Side-chain changes in a helical minibinder against an archaeal transcriptional regulator

A protein surface that mixes exposed hydrocarbon with hydroxyls, charges and open backbone poses a problem of balance: a binder must cover the nonpolar parts without stranding polar groups away from water. The surface considered here belongs to a transcriptional regulator from a Desulfurococcaceae archaeon, possibly a single domain of it, and the binder was an 81-residue helical protein. All structures and binding outcomes were computed, and none was measured.

Target sequence: MSSLSPLQCEKFTRELMPALRAALAITMVREYGLSVYRTAKLLDIAPAAVSNYLAERRSNKKLVRKLLEDKKYAIYVKEYSMKIIRNEIRVDEVMCFFCKLFYE

Starting binder sequence: SEIIARSDALFFKVHALLEEADKEKDKEKIRKIIKKLEKYIKEFKENYEELLKNGEEKDKKHYKFILNDMKKHLREVKAMV

The starting binder presented helices 1 and 3 to a mostly helical site. From helix 1, Phe11 lay against target Val36, Pro47, Ala48 and Ser51, while His15, Leu18 and Asp22 gathered around target Tyr37. From helix 3, His62 hydrogen-bonded to target Ser51, Phe65 covered target Val29 and Leu54, and Asp69 and Lys72 bonded to the target backbone. Each round changed the best binder so far, called the parent sequence, and was compared with it.

Round 1 evaluated p.Leu52Lys/p.His62Tyr. This binder was predicted to bind far more weakly than the parent sequence, which was retained. No reliable complex emerged. Binder Leu52, in helix 2, had made no lasting target contact, whereas His62 had bonded to target Ser51 and rested against Leu54 and Ala55. The longer tyrosine may have misplaced that bond, although the lysine could also have disturbed the binder's fold.

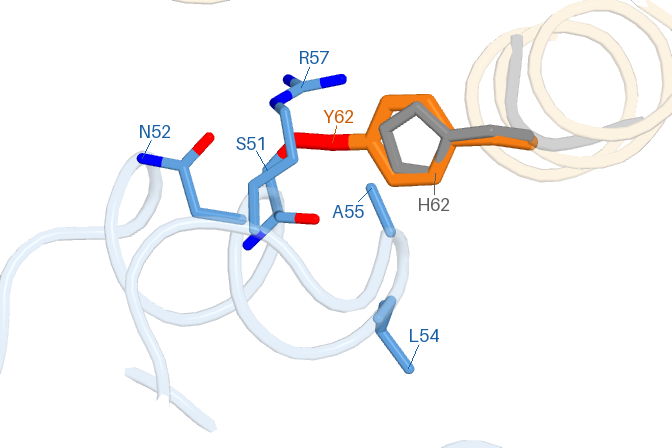
Binder p.His62Tyr near target Ser51, Leu54 and Ala55, with the old side chain in gray, the new one in orange and target residues in blue. Dashes in these pictures mark polar contacts in a single prediction; the text follows the consensus of the predictions, so the two can differ.

Carrying p.Glu20Lys/p.Asn54Gly/p.Ile66Leu in round 2, the modelled complex appeared more stable than that of the parent sequence, and all three changes were kept. Binder positions 20 (helix 1) and 54 (a loop) stayed clear of the target, and Leu66 only grazed target Val36 and Ser51, as isoleucine had. Phe65 gained contact with target Val36 while His15 lost it, and Lys72 lost its bond to target Gly33. These small shifts did not clearly explain the gain.

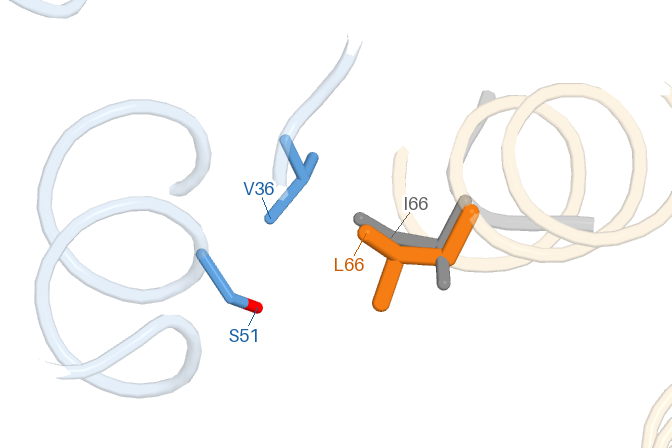
Binder p.Ile66Leu beside target Val36 and Ser51.

For the p.Phe65Met/p.Lys72His variant of round 3, the predicted strength of binding persisted at about the same level, and the parent sequence stood. Met65 kept target Leu54 but gave up Val29 and Val36, and His72 lost the lysine's faint touch on target Gly33. An aromatic ring at position 65 therefore seemed dispensable.

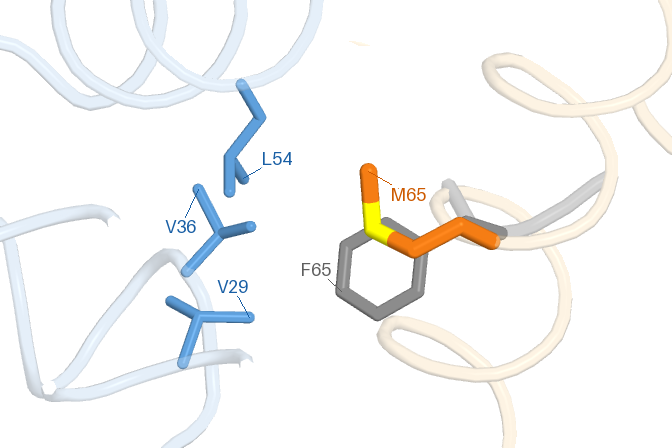
Binder p.Phe65Met with target Val29, Val36 and Leu54.

Round 4 evaluated p.Glu19Ala/p.Phe65Leu. This binder was expected to bind more weakly than the parent sequence and was set aside. Ala19, like the glutamate, merely brushed target Tyr37. Leu65 lost both target valines and scarcely reached target Leu54. The branched leucine may have lacked the reach of phenylalanine or methionine, though its effect was not isolated.

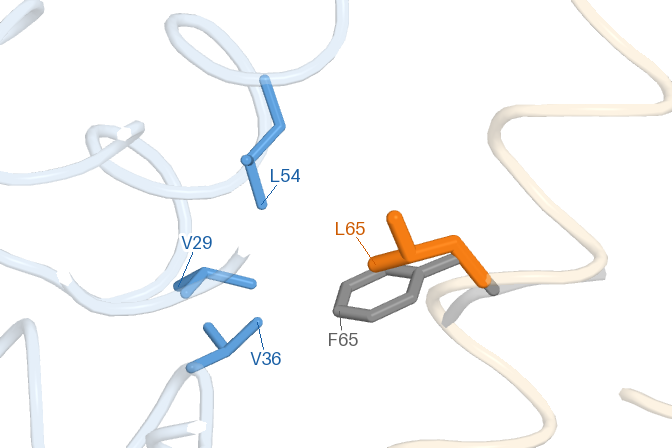
Binder p.Phe65Leu with target Val29, Val36 and Leu54.

Carrying p.Phe11Leu/p.His15Arg in round 5, the computed complex appeared far less stable, with no dependable binding arrangement, and the parent sequence remained. Both changes removed rings from helix 1: Phe11 had covered the target patch around Pro47, and His15 had lain against target Tyr37 and Pro47. Flat rings pack well on proline, and a smaller leucine and a flexible, charged arginine were plausibly poor substitutes.

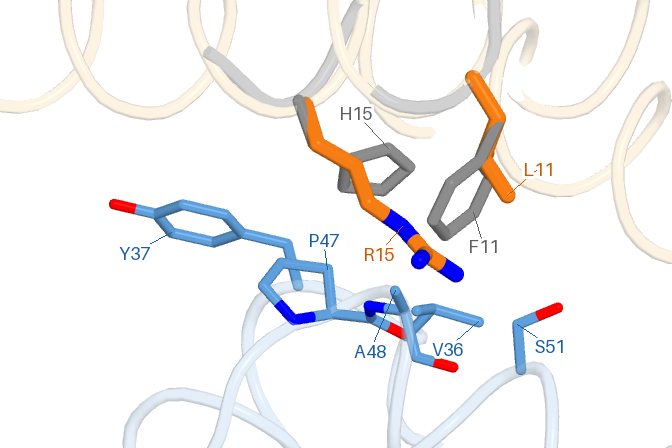
Binder p.Phe11Leu/p.His15Arg laid onto the parent's pose, with target Val36, Tyr37, Pro47, Ala48 and Ser51.

For the p.His62Val/p.Phe65Tyr variant of round 6, predicted binding shrank sharply, and neither change was kept. The binder's position on the target became uncertain. Valine cannot supply the hydrogen bond that His62 had made to target Ser51, and tyrosine would bring a hydroxyl toward the nonpolar target Val29, Val36 and Leu54. Either could have contributed.

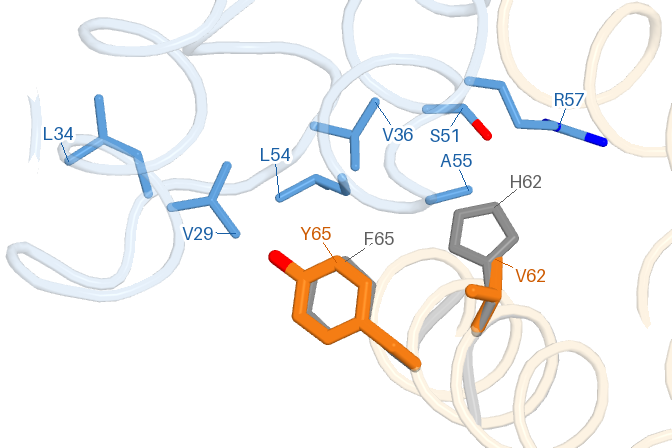
Binder p.His62Val/p.Phe65Tyr laid onto the parent's pose, with target Val29, Val36, Ser51, Leu54 and Ala55.

Round 7 evaluated p.Phe65Glu/p.Lys71Arg. This binder was predicted to bind more strongly and became the parent sequence. Glu65 released the target valines but still lay against target Leu54 and formed a salt bridge with target Arg30. Glutamate can do both because its carboxylate follows a short hydrocarbon stem. Arg71 made no lasting target contact, while Glu19 settled onto target Tyr37 and Lys72 regained its bond to the target Gly33 backbone. The salt bridge was a likely, though unisolated, source of the gain.

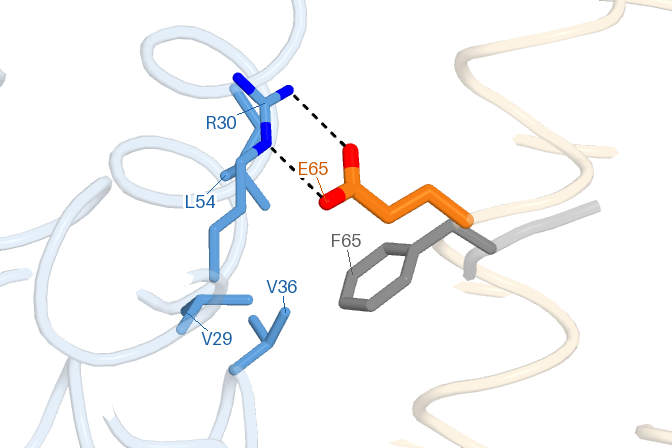
Binder p.Phe65Glu with target Val29, Arg30, Val36 and Leu54.

Carrying p.Phe11Ile/p.His62Trp/p.His73Asp in round 8, the modelled complex appeared much less stable, and the parent sequence was unchanged. No credible pose was found. The changes removed the Phe11 ring, put a bulky indole where His62 had bonded to target Ser51, and placed a charge where His73 had rested on target Ser35 and Tyr37. Their effects could not be separated.

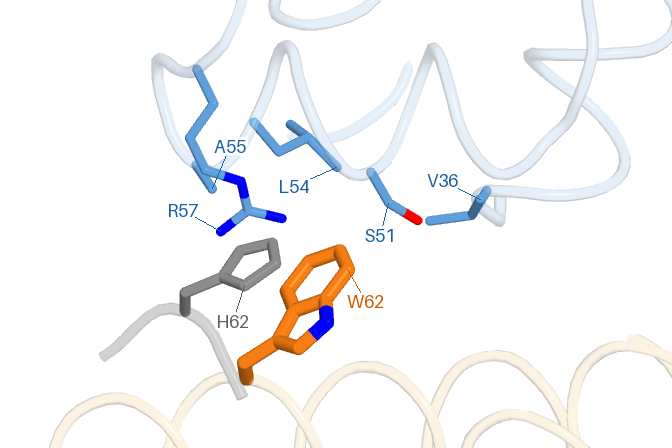
Binder p.His62Trp near target Ser51, Leu54 and Ala55.

For the p.Asp22Glu/p.Glu76Asp variant of round 9, the expected strength of binding fell steeply, and the variant was dropped. Glu22 still touched target Tyr37 but lacked the aspartate's hydrogen bond, and binder Leu18 lost contact with the same ring. Position 76, in helix 3, had no lasting contact in either form. Because charge was conserved, the result suggested that one extra methylene at position 22 spoiled the geometry around the tyrosine.

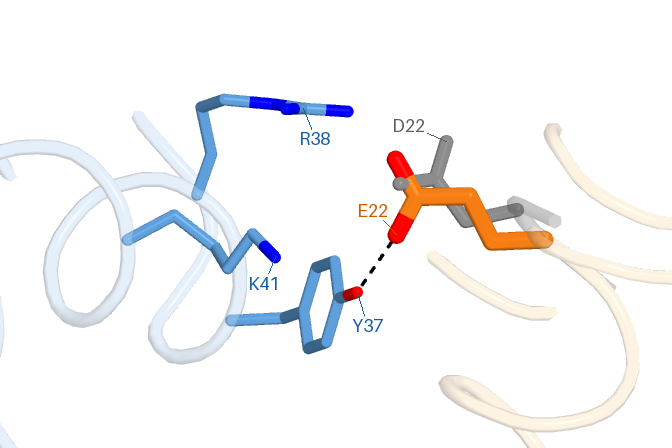
Binder p.Asp22Glu with target Tyr37, Arg38 and Lys41.

Round 10 evaluated p.Phe11Leu/p.Leu18Phe/p.Tyr63Arg. This binder was predicted to bind far more weakly than the parent sequence and was discarded. It adopted no trustworthy pose. Beyond the loss of the Phe11 ring, Phe18 may have crowded target Tyr37, where leucine had fitted. Tyr63 had only skimmed target Arg57, but an arginine there would bring like charges together.

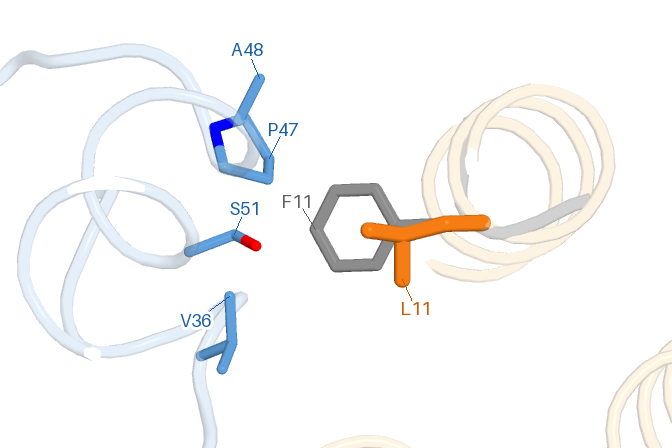
Binder p.Phe11Leu laid onto the parent's pose, with target Val36, Pro47, Ala48 and Ser51.

Carrying p.His15Asn/p.Leu66Phe in round 11, the computed complex appeared far less stable and could not be placed reliably, so the parent sequence held. Asparagine retains some of histidine's polarity but offers no ring to target Tyr37 and Pro47. Leu66 had sat just at the edge of contact with target Val36 and Ser51, and there may have been too little room for phenylalanine.

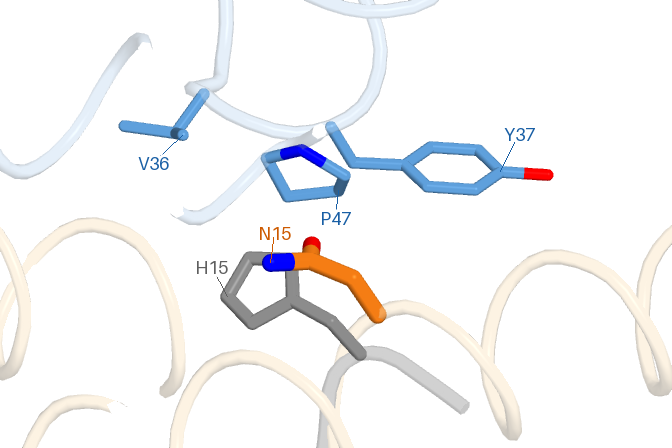
Binder p.His15Asn with target Val36, Tyr37 and Pro47.

For the p.Phe11Leu/p.Glu19Pro/p.Glu65Met variant of round 12, predicted binding dropped greatly, and nothing was carried forward. The complex was poorly defined. The changes removed the Phe11 ring and the charge that had paired with target Arg30. Proline, which lacks a backbone amide hydrogen, may also have distorted helix 1 just where Glu19 had met target Tyr37.

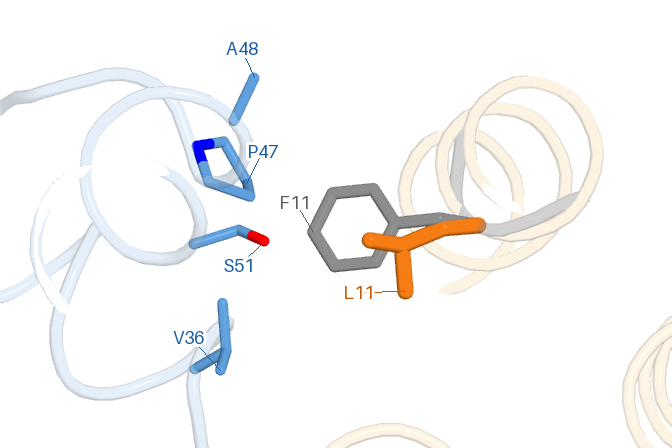
Binder p.Phe11Leu with target Val36, Pro47, Ala48 and Ser51.

Round 13 evaluated p.Asp22Ile/p.Asp69Tyr. This binder was expected to bind much more weakly, and the parent sequence was kept. No convincing complex formed. Asp22 had bonded to target Tyr37, while Asp69 had nestled against target Ser35 and Val36 and bonded to the latter's backbone. A small carboxylate suits an exposed backbone amide, and neither isoleucine nor the bulky tyrosine was likely to reproduce these bonds.

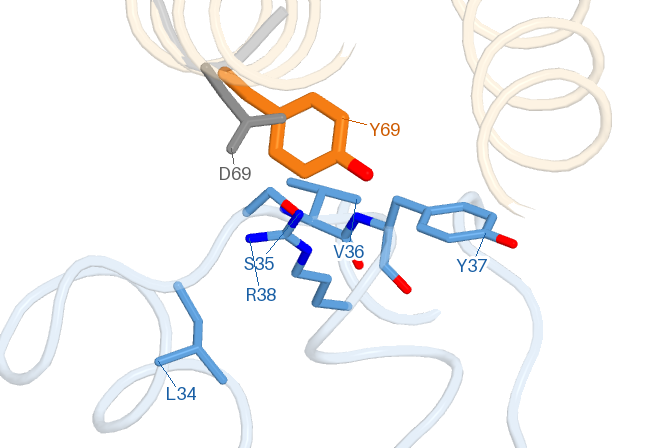
Binder p.Asp69Tyr laid onto the parent's pose, with target Ser35, Val36 and Tyr37.

Carrying p.Leu18Ile/p.Glu65Met/p.Leu66Ile in round 14, the modelled complex appeared far less stable than that of the parent sequence, which stayed in place. Ile18 still lay on target Tyr37, and Ile66 still grazed target Val36 and Ser51. Met65 retained target Leu54 but had no salt bridge to Arg30. That loss was consistent with a role for the charge, although the two β-branched isoleucines might also have strained their helices.

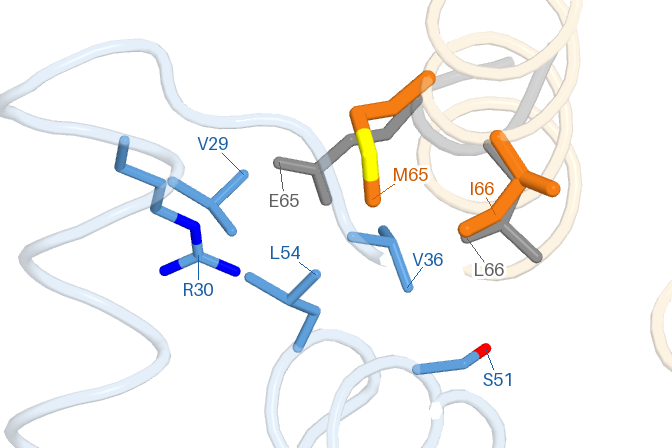
Binder p.Glu65Met/p.Leu66Ile with target Arg30, Val36, Ser51 and Leu54.

For the p.Lys72Tyr/p.Glu76Ala variant of round 15, computed binding shrank severely, and the variant was rejected. Its pose was unresolved. Lys72 had bonded to the backbone of target Gly33, whereas Glu76 had made no lasting contact. Since earlier binders had docked without that bond, its loss alone seemed insufficient, and the bulk of tyrosine beside the target loop may have mattered.

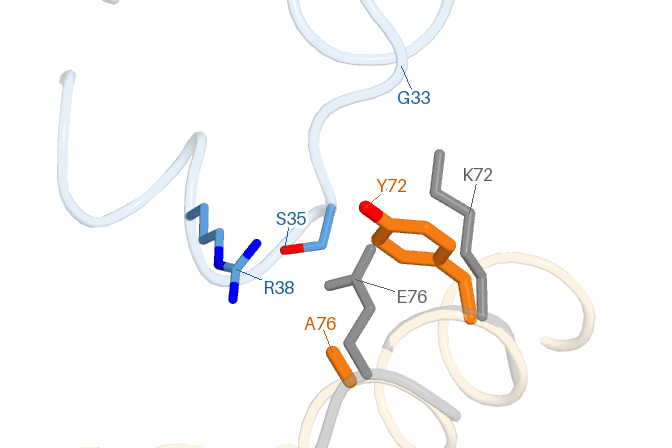
Binder p.Lys72Tyr/p.Glu76Ala laid onto the parent's pose, with target Gly33, Ser35 and Arg38.

Round 16 evaluated p.Phe11Leu/p.Glu65Asp/p.Leu66Ile. This binder was predicted to bind far more weakly and did not replace the parent sequence. It had no well-defined placement. Asp65 kept the negative charge but may have been too short to span target Leu54 and Arg30. The simultaneous loss of the Phe11 ring and the return of Ile66 left that idea untested.

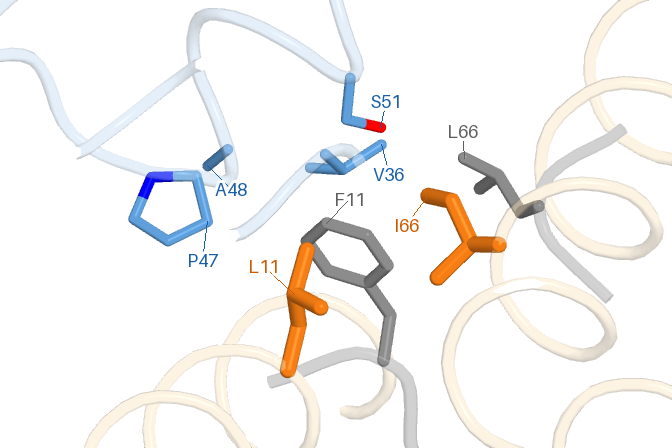
Binder p.Phe11Leu/p.Leu66Ile with target Val36, Pro47, Ala48 and Ser51.

Carrying p.Phe11Val/p.Tyr63Trp in round 17, the computed complex appeared much less stable, and the parent sequence was retained. Again no reliable pose resulted. Tyr63 had been marginal, just reaching target Arg57, so the likelier cause was that valine could not cover the target surface from Val36 to Pro47, Ala48 and Ser51.

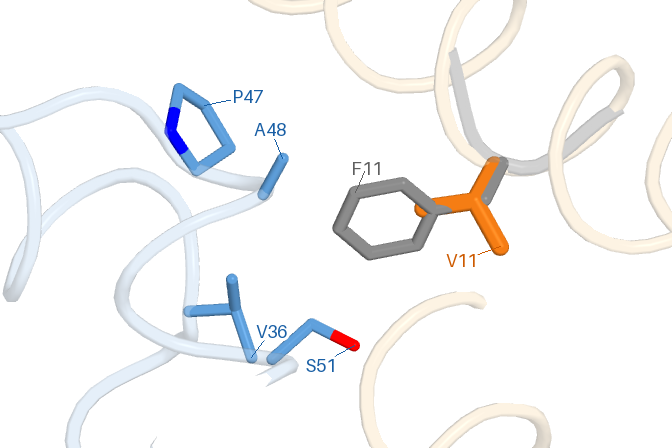
Binder p.Phe11Val laid onto the parent's pose, with target Val36, Pro47, Ala48 and Ser51.

For the p.Asp26Ser/p.Glu65Phe/p.Leu66Gln variant of round 18, the predicted strength of binding fell markedly, and the changes were not adopted. Binder position 26, in a loop, stayed away from the target. Phe65 recovered target Val29 and Val36 at the cost of the Arg30 salt bridge. Gln66 bonded to target Ser51, while His62 lost its own bond to that serine and Phe11 left target Val36. Binder Phe12 gained contact with target Ala48, and binder Asp59 and His62 engaged target Arg57, the former through a salt bridge. The added contacts apparently did not compensate for those displaced.

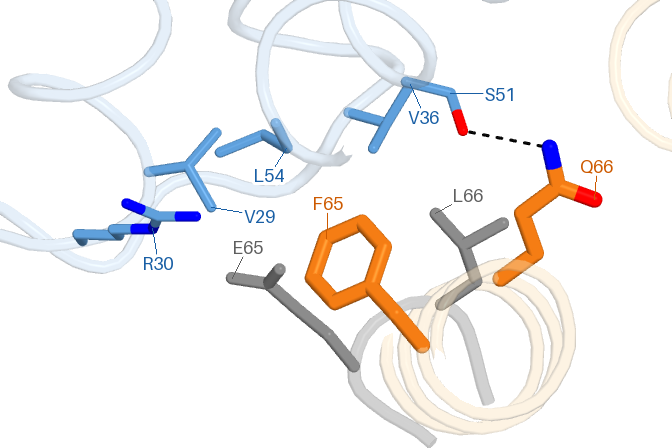
Binder p.Glu65Phe/p.Leu66Gln with target Val29, Arg30, Val36, Ser51 and Leu54.

Round 19 evaluated p.Phe12Asn/p.His73Ser. This binder was predicted to bind more strongly and became the parent sequence. Phe12 had by then no lasting target contact, and Asn12 lightly touched target Ala48. Ser73 only brushed target Ser35 and Tyr37, against which histidine had rested. The contacts did not explain the gain, although smaller polar residues at the rim may have let the central ones settle.

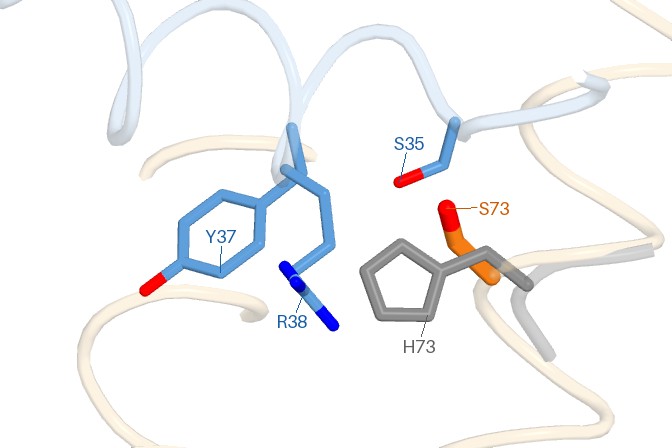
Binder p.His73Ser with target Ser35, Tyr37 and Arg38.

The round 19 binder was the best overall, with a confidently modelled interface and far stronger predicted binding than the starting design. It carried p.Phe12Asn/p.Glu20Lys/p.Asn54Gly/p.Phe65Glu/p.Ile66Leu/p.Lys71Arg/p.His73Ser.

Final binder sequence: SEIIARSDALFNKVHALLEKADKEKDKEKIRKIIKKLEKYIKEFKENYEELLKGGEEKDKKHYKELLNDMRKSLREVKAMV

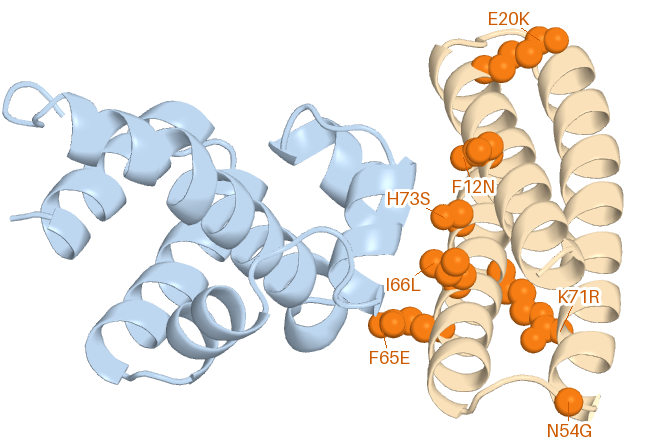
The whole final complex, with the target in pale blue, the binder in pale orange and side chains that differ from the start as orange spheres.

Because changes always came in groups, the preferences at single positions remain inferences. On helix 1, the predictions favored an aromatic Phe11 over target Val36, Pro47, Ala48 and Ser51, and the His15 ring against target Tyr37 and Pro47. Leu18 and Glu19 completed the packing on that tyrosine, and a short carboxylate, Asp22, hydrogen-bonded to it. On helix 3, they favored the compact, polar His62 at target Ser51, and Glu65, long enough to lie on target Leu54 while pairing with Arg30. Asp69 and Lys72 supplied partners for the target backbone at Val36 and Gly33. Leucine suited position 66, and small polar residues were accommodated at 12 and 73.

The predictions disfavored variants with aliphatic residues at position 11, replacements of His15 or His62, a longer or nonpolar residue at 22, proline within helix 1, or new aromatic bulk at 18, 66, 69 or 72. Once the salt bridge to target Arg30 was present, every variant that replaced Glu65 also fared worse. Overall, the predictions favored a binder that kept its rings over the target's central nonpolar patch and met the surrounding polar groups with side chains of matching length and charge.